Editing a minibinder against an Arabidopsis thioredoxin

The target is a putative thioredoxin from Arabidopsis (109829-109566), or possibly one domain of it.

Target sequence: MFPVMVMFTARWCGPCRDMIPILNKMDSEYKNEFKFYTVNFDTEIRFTERFDISYLPTTLVFKGGEQMAKVTGADPKKLRELVKKYI

Starting minibinder: MSEEAERFAREFVEAIRERFPEDLAEIAEEVAREFSDLPLDELANKLEEKFRERVGDDADEIMDRVLIIMIYFRLPRVSQ

Co-folded model of the target and the binder:
Amino acid sequence: MFPVMVMFTARWCGPCRDMIPILNKMDSEYKNEFKFYTVNFDTEIRFTERFDISYLPTTLVFKGGEQMAKVTGADPKKLRELVKKYI
Amino acid sequence: MSEEAERFAREFVEAIRERFPEDLAEIAEEVAREFSDLPLDELANKLEEKFRERVGDDADEIMDRVLIIMIYFRLPRVSQ
Repeated sequence: MFPVMVMFTARWCGPCRDMIPILNKMDSEYKNEFKFYTVNFDTEIRFTERFDISYLPTTLVFKGGEQMAKVTGADPKKLRELVKKYI
Repeated sequence: MSEEAERFAREFVEAIRERFPEDLAEIAEEVAREFSDLPLDELANKLEEKFRERVGDDADEIMDRVLIIMIYFRLPRVSQ
């Protein structure tokens, strides 16, 4: 299973929307090494509560089923560093 | 059951079997096949319910890991 990056988002979250094209670019760039997902904060309550998401966007990185990082806020540079670190 | 649901059930269960005891994998297979048309959130709730019946409070830690596997195999990637 590839490492994954999961960004929690919502339609009302402007910074989240700004991050989507950036995630799409990374997904294309790393498609055989890393996978990128968004999860809707308002509708996926089980996931939002389970991972203790209280700020948007919040991005989790998982490798081998284990959470390796949690980044609050829109920080494309940090996300790219994490992809390179856990690839 | 649809081809997509069948693929999810097979791949998800295989990933569970690689990481958890066989009895949890059997539960995962039952839930994935029986409830394949539920929204992701409801499917996760059903799975946790069944795991908790088997292992009690250990289900909490197990579900942390299982939820990411569900995202991996069930949700489309961000570019989709």

All structures and binding effects here are predictions, not measurements, and they may be mistaken.

1. What does D41N do? In the binder's third helix, D41 rests against the target's E44 and R46 and hydrogen bonds to the R46 backbone, with its negative charge close to that of E44. Result: Predicted binding is improved, and this variant becomes the baseline. N41 keeps those contacts and adds hydrogen bonds to the target's E44 and the backbone of I45. Replacing an acid with a neutral amide of similar shape probably eases the repulsion from E44.

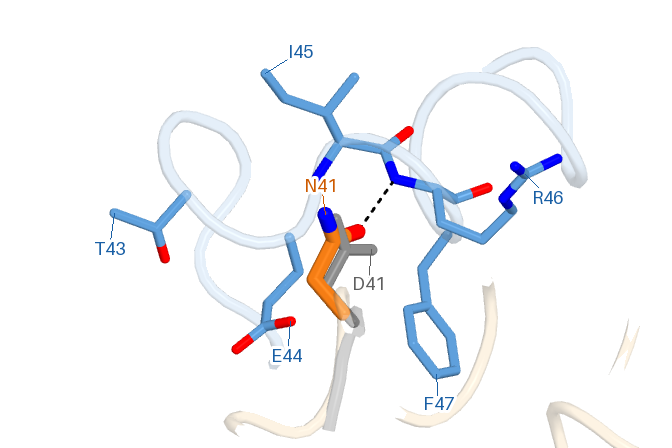
D41N beside target residues T43 to F47, with the old side chain in gray, the new one in orange and the target in blue. These views use one predicted model apiece and draw its polar contacts as dashes; a bond that most other predictions lack is treated as absent in the text.

2. What happens with N41D+M63L? The binder's N41 hydrogen bonds along the target's E44 to R46, while M63, in the fourth helix, only grazes the target's R50. Result: The pair is predicted to be beneficial and becomes the baseline. D41 retains the hydrogen bonds, though the like charges are neighbors again, and L63 still only grazes R50. Elsewhere, the binder's A44, D64 and R65 gain contact with the target's R46, F51 and G65, respectively. This variant differs from the start only by M63L, so leucine accounts for the net gain, perhaps by adjusting how the helix sits.

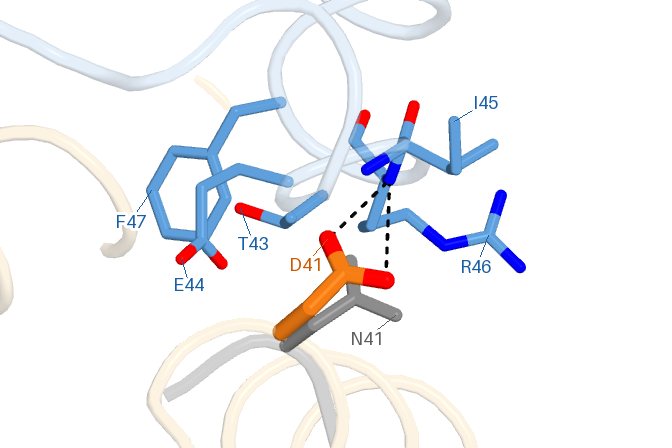
N41D with the target's T43, E44, I45, R46 and F47.

3. How does V78Y fare? V78, in the binder's C-terminal loop, lies against the target's L23, D27 and F36, and its backbone hydrogen bonds to that of F36. Result: The variant is expected to be a much weaker binder. Tyrosine keeps the backbone bond and reaches the target's I20, N24 and T38, but the binder's R77 loses its packing against D27 and Y37, and S79 loses a hydrogen bond to N24. The large ring seems to win its own contacts by displacing its neighbors.

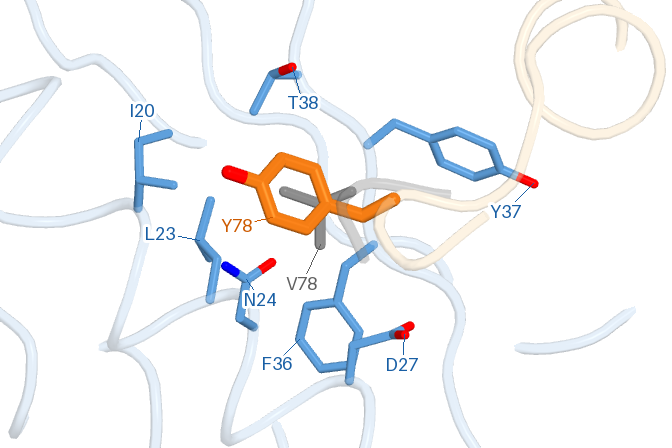
V78Y among target residues including I20, L23, N24, F36 and T38.

4. What is the effect of Y72H? Late in the binder's fourth helix, Y72 touches the target's M1, F2, V4 and K35. It hydrogen bonds to the F2 backbone and, through its own backbone, to Y37. Result: Predicted binding is essentially unchanged, and the baseline keeps tyrosine. Histidine retains the M1 contact and the backbone bond, gives up F2, V4 and K35, and makes a side-chain hydrogen bond to Y37. That bond may offset the smaller ring's lost packing.

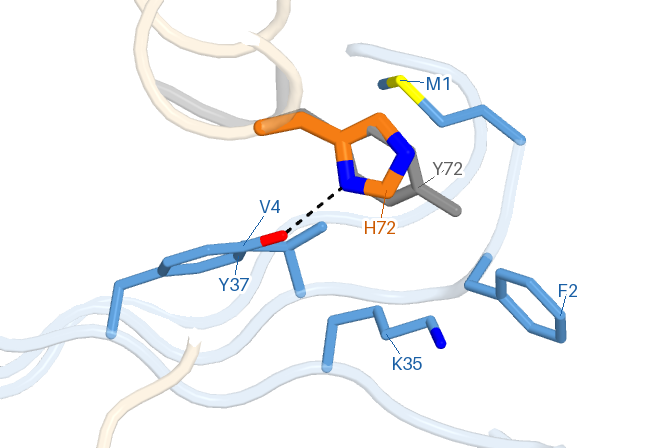
Y72H with the target's M1, F2, V4, K35 and Y37.

5. What about L40V? The binder's L40, in the third helix, nestles against the target's E44 and F47. Result: The edit is predicted to destabilize the complex severely, and no reliable binding arrangement emerges. Valine is also hydrophobic, but it is shorter and less comfortable in a helix. It may fail to reach F47, or it may unsettle the helix that faces this part of the target.

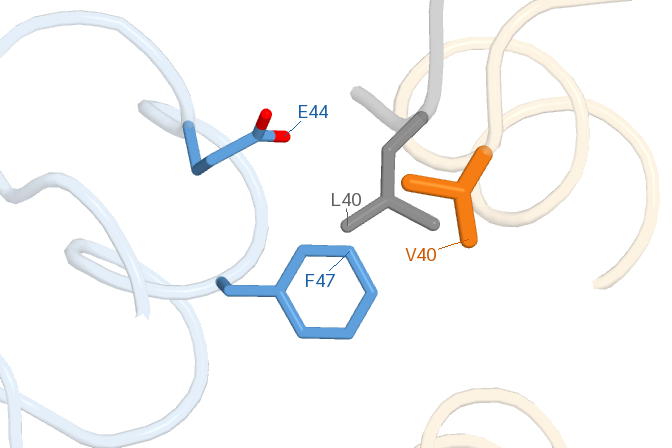
L40V near the target's E44 and F47.

6. How does the design respond to M70K? M70, in the binder's fourth helix, makes only glancing contact with the target's F47. Result: Predicted binding is sharply reduced, and the binder can no longer be placed with confidence. So small a contact hardly explains the loss. More likely, this position belongs to a hydrophobic environment, partly within the binder itself, where a lysine's charge is costly to bury.

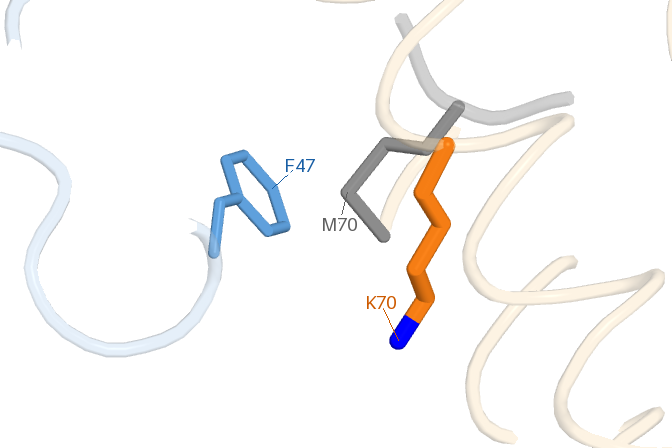
M70K and the target's F47.

7. What comes of D64E? From the binder's fourth helix, D64 forms a salt bridge with the target's R50 and leans on F51. Result: The edit is predicted to be strongly deleterious, leaving the position of the binder uncertain. Glutamate has the same charge with an extra methylene, so the likely issue is geometry. The longer side chain may overshoot R50 or crowd F51.

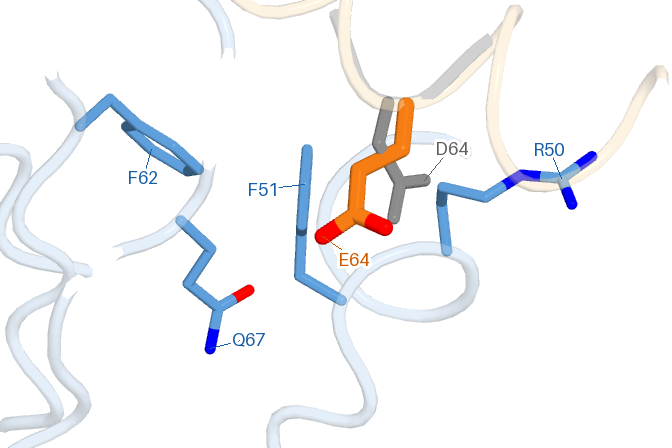
D64E with the target's R50, F51, F62 and Q67.

8. Where does S79D lead? Near the binder's C terminus, S79 touches and hydrogen bonds to the target's D27, while its backbone bonds to N24. Result: This variant is expected to be a far weaker binder. D79 holds on to N24 through its backbone but loses contact with D27. Serine's hydroxyl can donate a hydrogen bond to a carboxylate, whereas a second carboxylate normally cannot and is probably repelled.

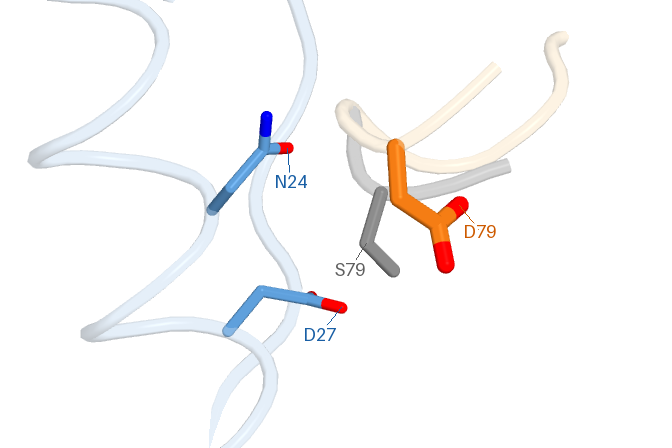
S79D beside the target's N24 and D27.

9. What does V78F do? The baseline's V78 fits against the target's L23, D27 and F36, pairing backbones with F36. Result: A large drop in binding is predicted. Phenylalanine keeps these contacts and extends to the target's I20, N24 and T38. As with tyrosine, however, the binder's R77 stops packing against D27 and Y37, and S79 lets go of N24. Since the ring has this effect with or without a hydroxyl, bulk is the probable cause.

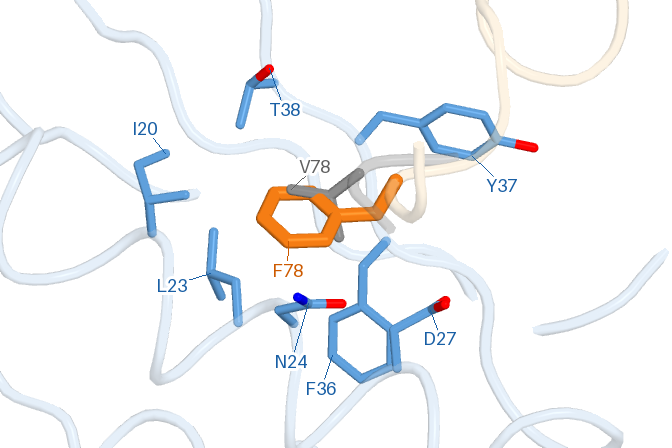
V78F among target residues including I20, L23, N24, D27 and F36.

10. What happens with P76V+R77F? In the binder's C-terminal loop, P76 just brushes the target's Y37. R77 lies across the target's D27, K35 and Y37, forming a salt bridge with D27 while sitting near the positive charge of K35. Result: The pair is predicted to destabilize the complex greatly, and no dependable docking is found. Phenylalanine cannot form the salt bridge, and valine lacks proline's restraint on the backbone. Either could matter, and this variant cannot separate them.

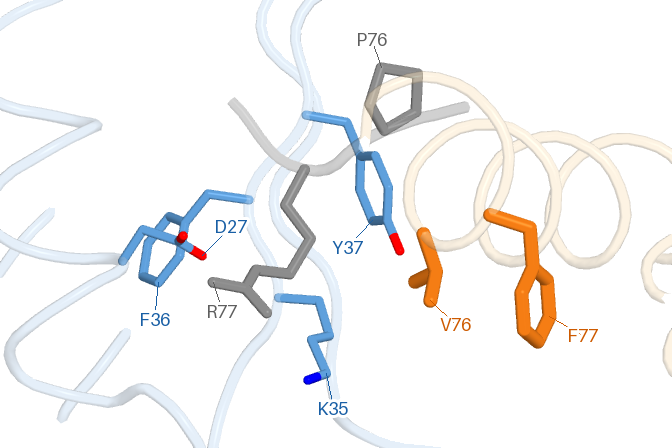
P76V+R77F overlaid on the baseline's pose, with the target's D27, K35, F36 and Y37.

11. How does L67F fare? Midway along the binder's fourth helix, L67 sits against the target's F47, R50 and F51. Result: The variant is expected to be a stronger binder and becomes the baseline. F67 keeps those partners and also reaches the target's R46. A flat aromatic ring plausibly suits a site lined by phenylalanines and the long side chains of arginines, and fills it more completely than leucine does.

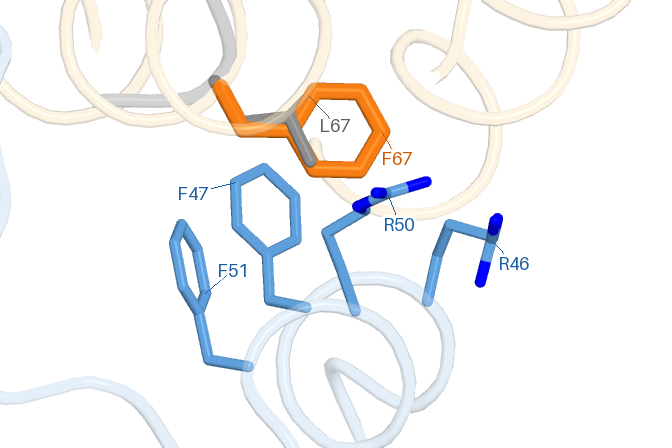
L67F with the target's R46, F47, R50 and F51.

12. What is the effect of E48K? The binder's E48, in the third helix, forms a salt bridge with the target's R46. Result: Predicted binding is greatly reduced, with no trustworthy model of the complex. Reversing the charge removes the partner for R46 and brings a positive group toward an arginine-rich surface. Both changes are likely to be unfavorable.

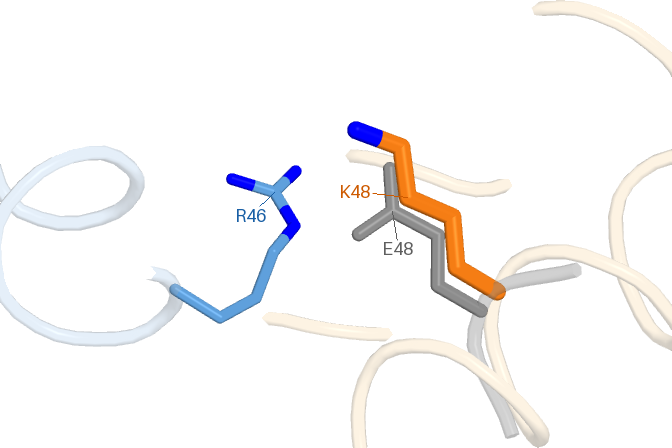
E48K overlaid on the baseline's pose, next to the target's R46.

13. And what about E48G? This edit removes the side chain of the binder's E48, which pairs with the target's R46. Result: It is predicted to be highly deleterious, and the binder's placement is again unresolved. Glycine adds no positive charge, so repulsion alone cannot explain both results at this position. The lost salt bridge is the common factor, although glycine may also loosen the helix.

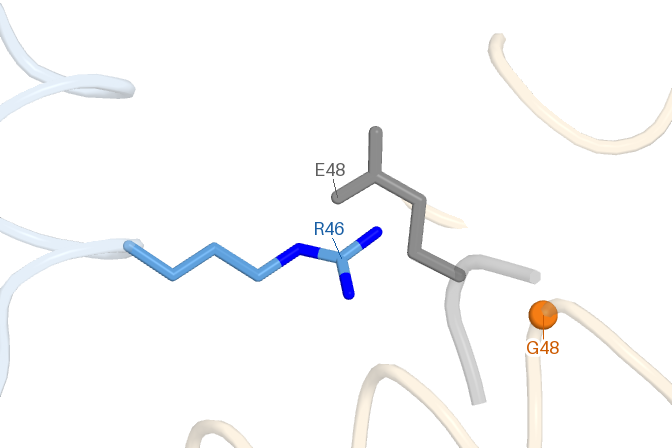
E48G and the target's R46.

14. What comes of F67L+P76S? The binder's F67 contacts the target's R46, F47, R50 and F51, while P76 lightly touches Y37. Result: The variant is expected to be a much weaker binder and has no well-defined docking. Returning to leucine gives up the gain from variant 11, but variant 2 docked with that leucine and differs from this one only by P76S. That implicates the loss of proline, which probably holds the loop in shape.

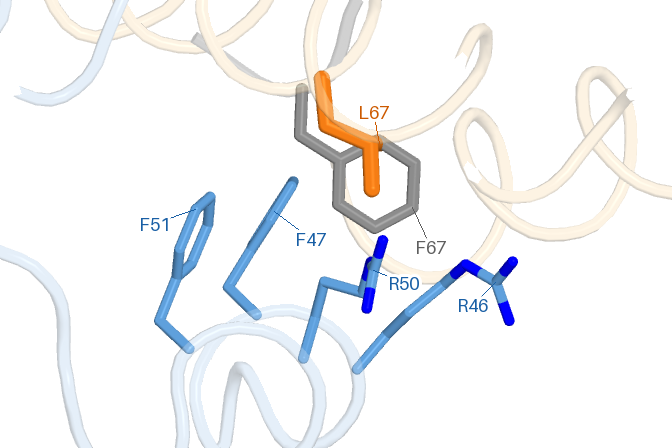
F67L with the target's R46, F47, R50 and F51.

15. How does the design respond to D41L+F73V? The binder's D41 packs and hydrogen bonds along the target's E44, I45 and R46. F73, in the fourth helix, has only marginal contact with the target's M1. Result: Together the edits are predicted to destabilize the complex heavily, and no convincing arrangement remains. Leucine cannot make the side-chain hydrogen bonds available to aspartate or asparagine, and valine may leave a gap in the binder's own packing. Their separate shares are unknown.

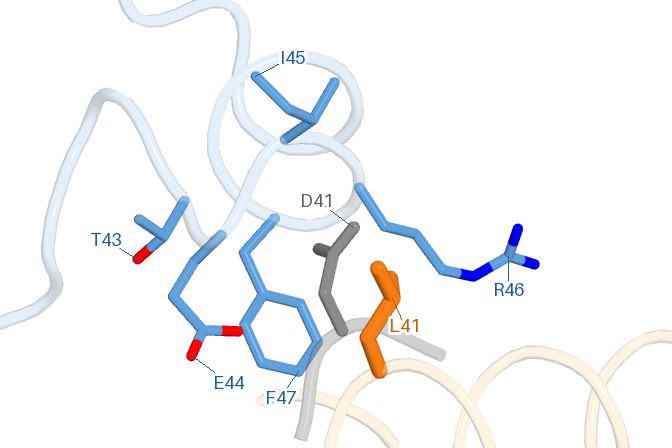
D41L beside target residues T43 to F47.

16. Where does R77L lead? The binder's R77 stretches over the target's K35 and Y37 and forms a salt bridge with D27. Result: Predicted binding is steeply reduced. Leucine still touches K35 and Y37 but loses D27. The binder's L75, S79 and L40 also lose their packing against the target's Y37, D27 and E44, respectively. The link to D27 appears to anchor the loop, and to be worth more than relief from the like charge of K35.

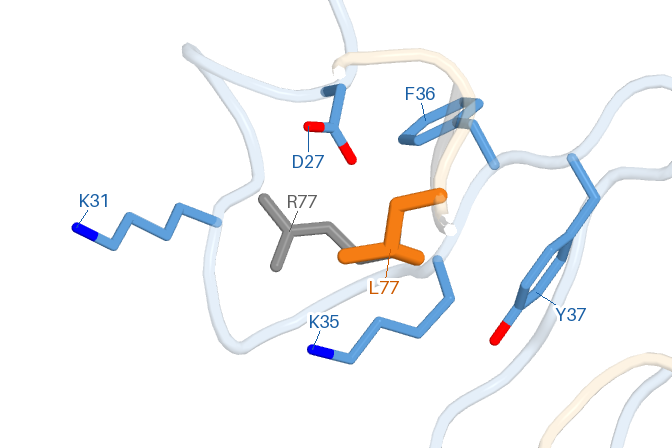
R77L with the target's D27, K31, K35, F36 and Y37.

17. What does M70L do? In the current baseline, the binder's M70 rests against the target's F47. Result: The edit is predicted to stabilize the complex, and it joins the baseline. L70 only skims F47, so direct contact does not account for the gain. Leucine is hydrophobic, favors helices and is less flexible than methionine, so it may firm up the binder. That would also fit the poor result for lysine here.

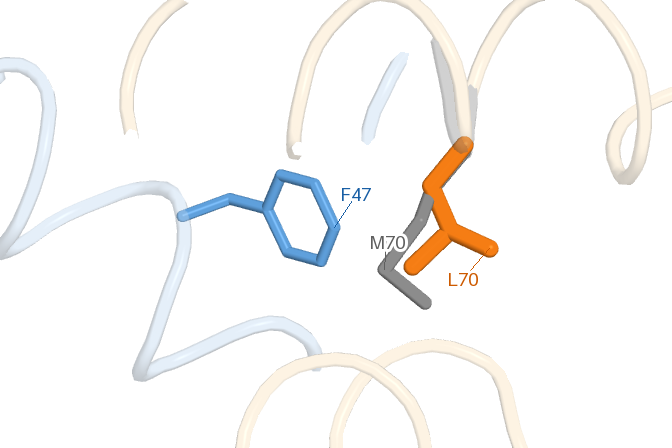
M70L near the target's F47.

18. How does P76D fare? P76 follows the binder's fourth helix and makes only faint contact with the target's Y37. Result: The edit is predicted to be strongly deleterious. Aspartate touches Y37 just as faintly, so the contacts offer no explanation. Every variant that replaces this proline has fared badly, suggesting that its rigid backbone helps present the binder's R77, V78 and S79 to the target.

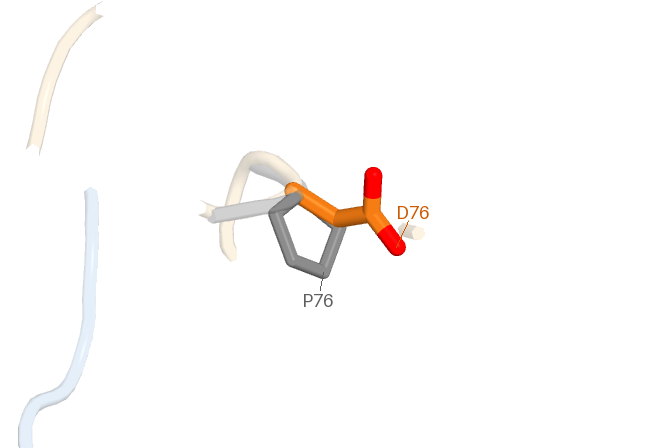
P76D, with no target residue close enough to be drawn.

19. What happens with L63F+S79N? The binder's L63 now lies against the target's R50, and S79 touches and hydrogen bonds to D27. Result: The variant is expected to be a far weaker binder. F63 scarcely reaches R50, and N79 trades D27 for contact with the target's N24. The binder's I68 shifts from the target's F51 toward V4 and G65, and R77 no longer packs against D27. Losing D27 echoes S79D, but the bulkier F63 could also be moving the helix, so neither edit can be blamed alone.

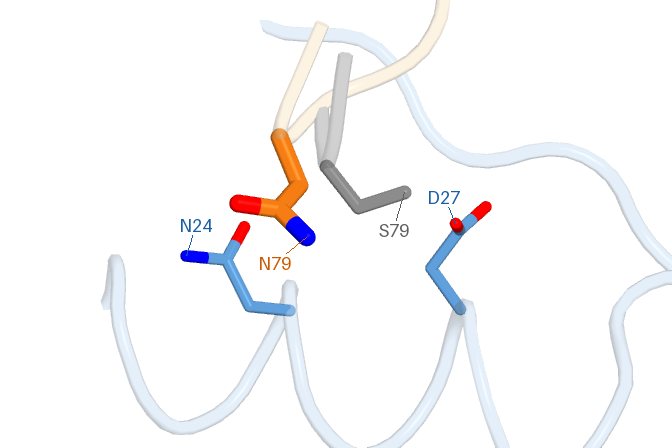
S79N with the target's N24 and D27.

The best design overall is variant 17, which carries M63L+L67F+M70L, with position 41 back at its original aspartate. It has a confidently modelled interface and is expected to be a much stronger binder than the start.

Final sequence: MSEEAERFAREFVEAIRERFPEDLAEIAEEVAREFSDLPLDELANKLEEKFRERVGDDADEILDRVFIILIYFRLPRVSQ

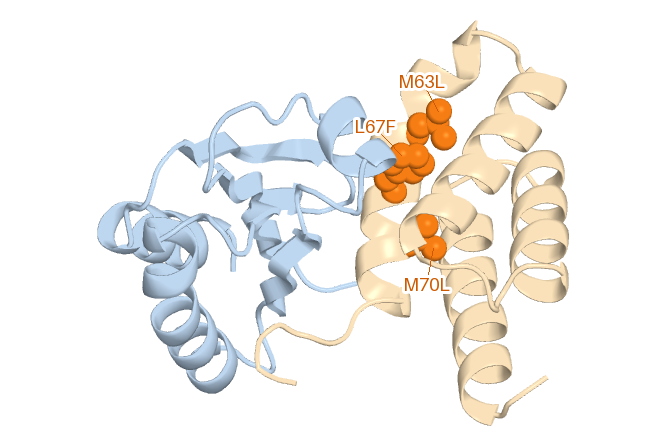
The whole final complex, with the target in pale blue, the binder in pale orange and the side chains that differ from the start as orange spheres.

What does this target want from a binder? The predictions favor hydrophobic cover for the target's F47 and F51, supplied by the binder's L40, F67, I68 and I71, with an aromatic ring preferred over leucine at 67. Leucine is favored over methionine at binder positions 63 and 70, although neither makes much direct contact. Position 72 accepts tyrosine or histidine.

Around this patch, the predictions favor acids facing the target's arginines. The binder's D60 and D64 pair with R50, and position 64 prefers the shorter aspartate. Glutamate is favored at 48, though its salt bridge to R46 is not seen in the final model. A small polar side chain, aspartate or asparagine, suits position 41 beside the target's E44 to R46 backbone.

In the binder's C-terminal loop, the predictions favor a rigid proline at 76, arginine at 77 and serine at 79 to engage the target's D27, and a compact valine at 78 to pair with the backbone of F36. They argue against aromatic bulk at 78, an acid at 79, lysine or glycine at 48, lysine at 70 and a shorter side chain at 40.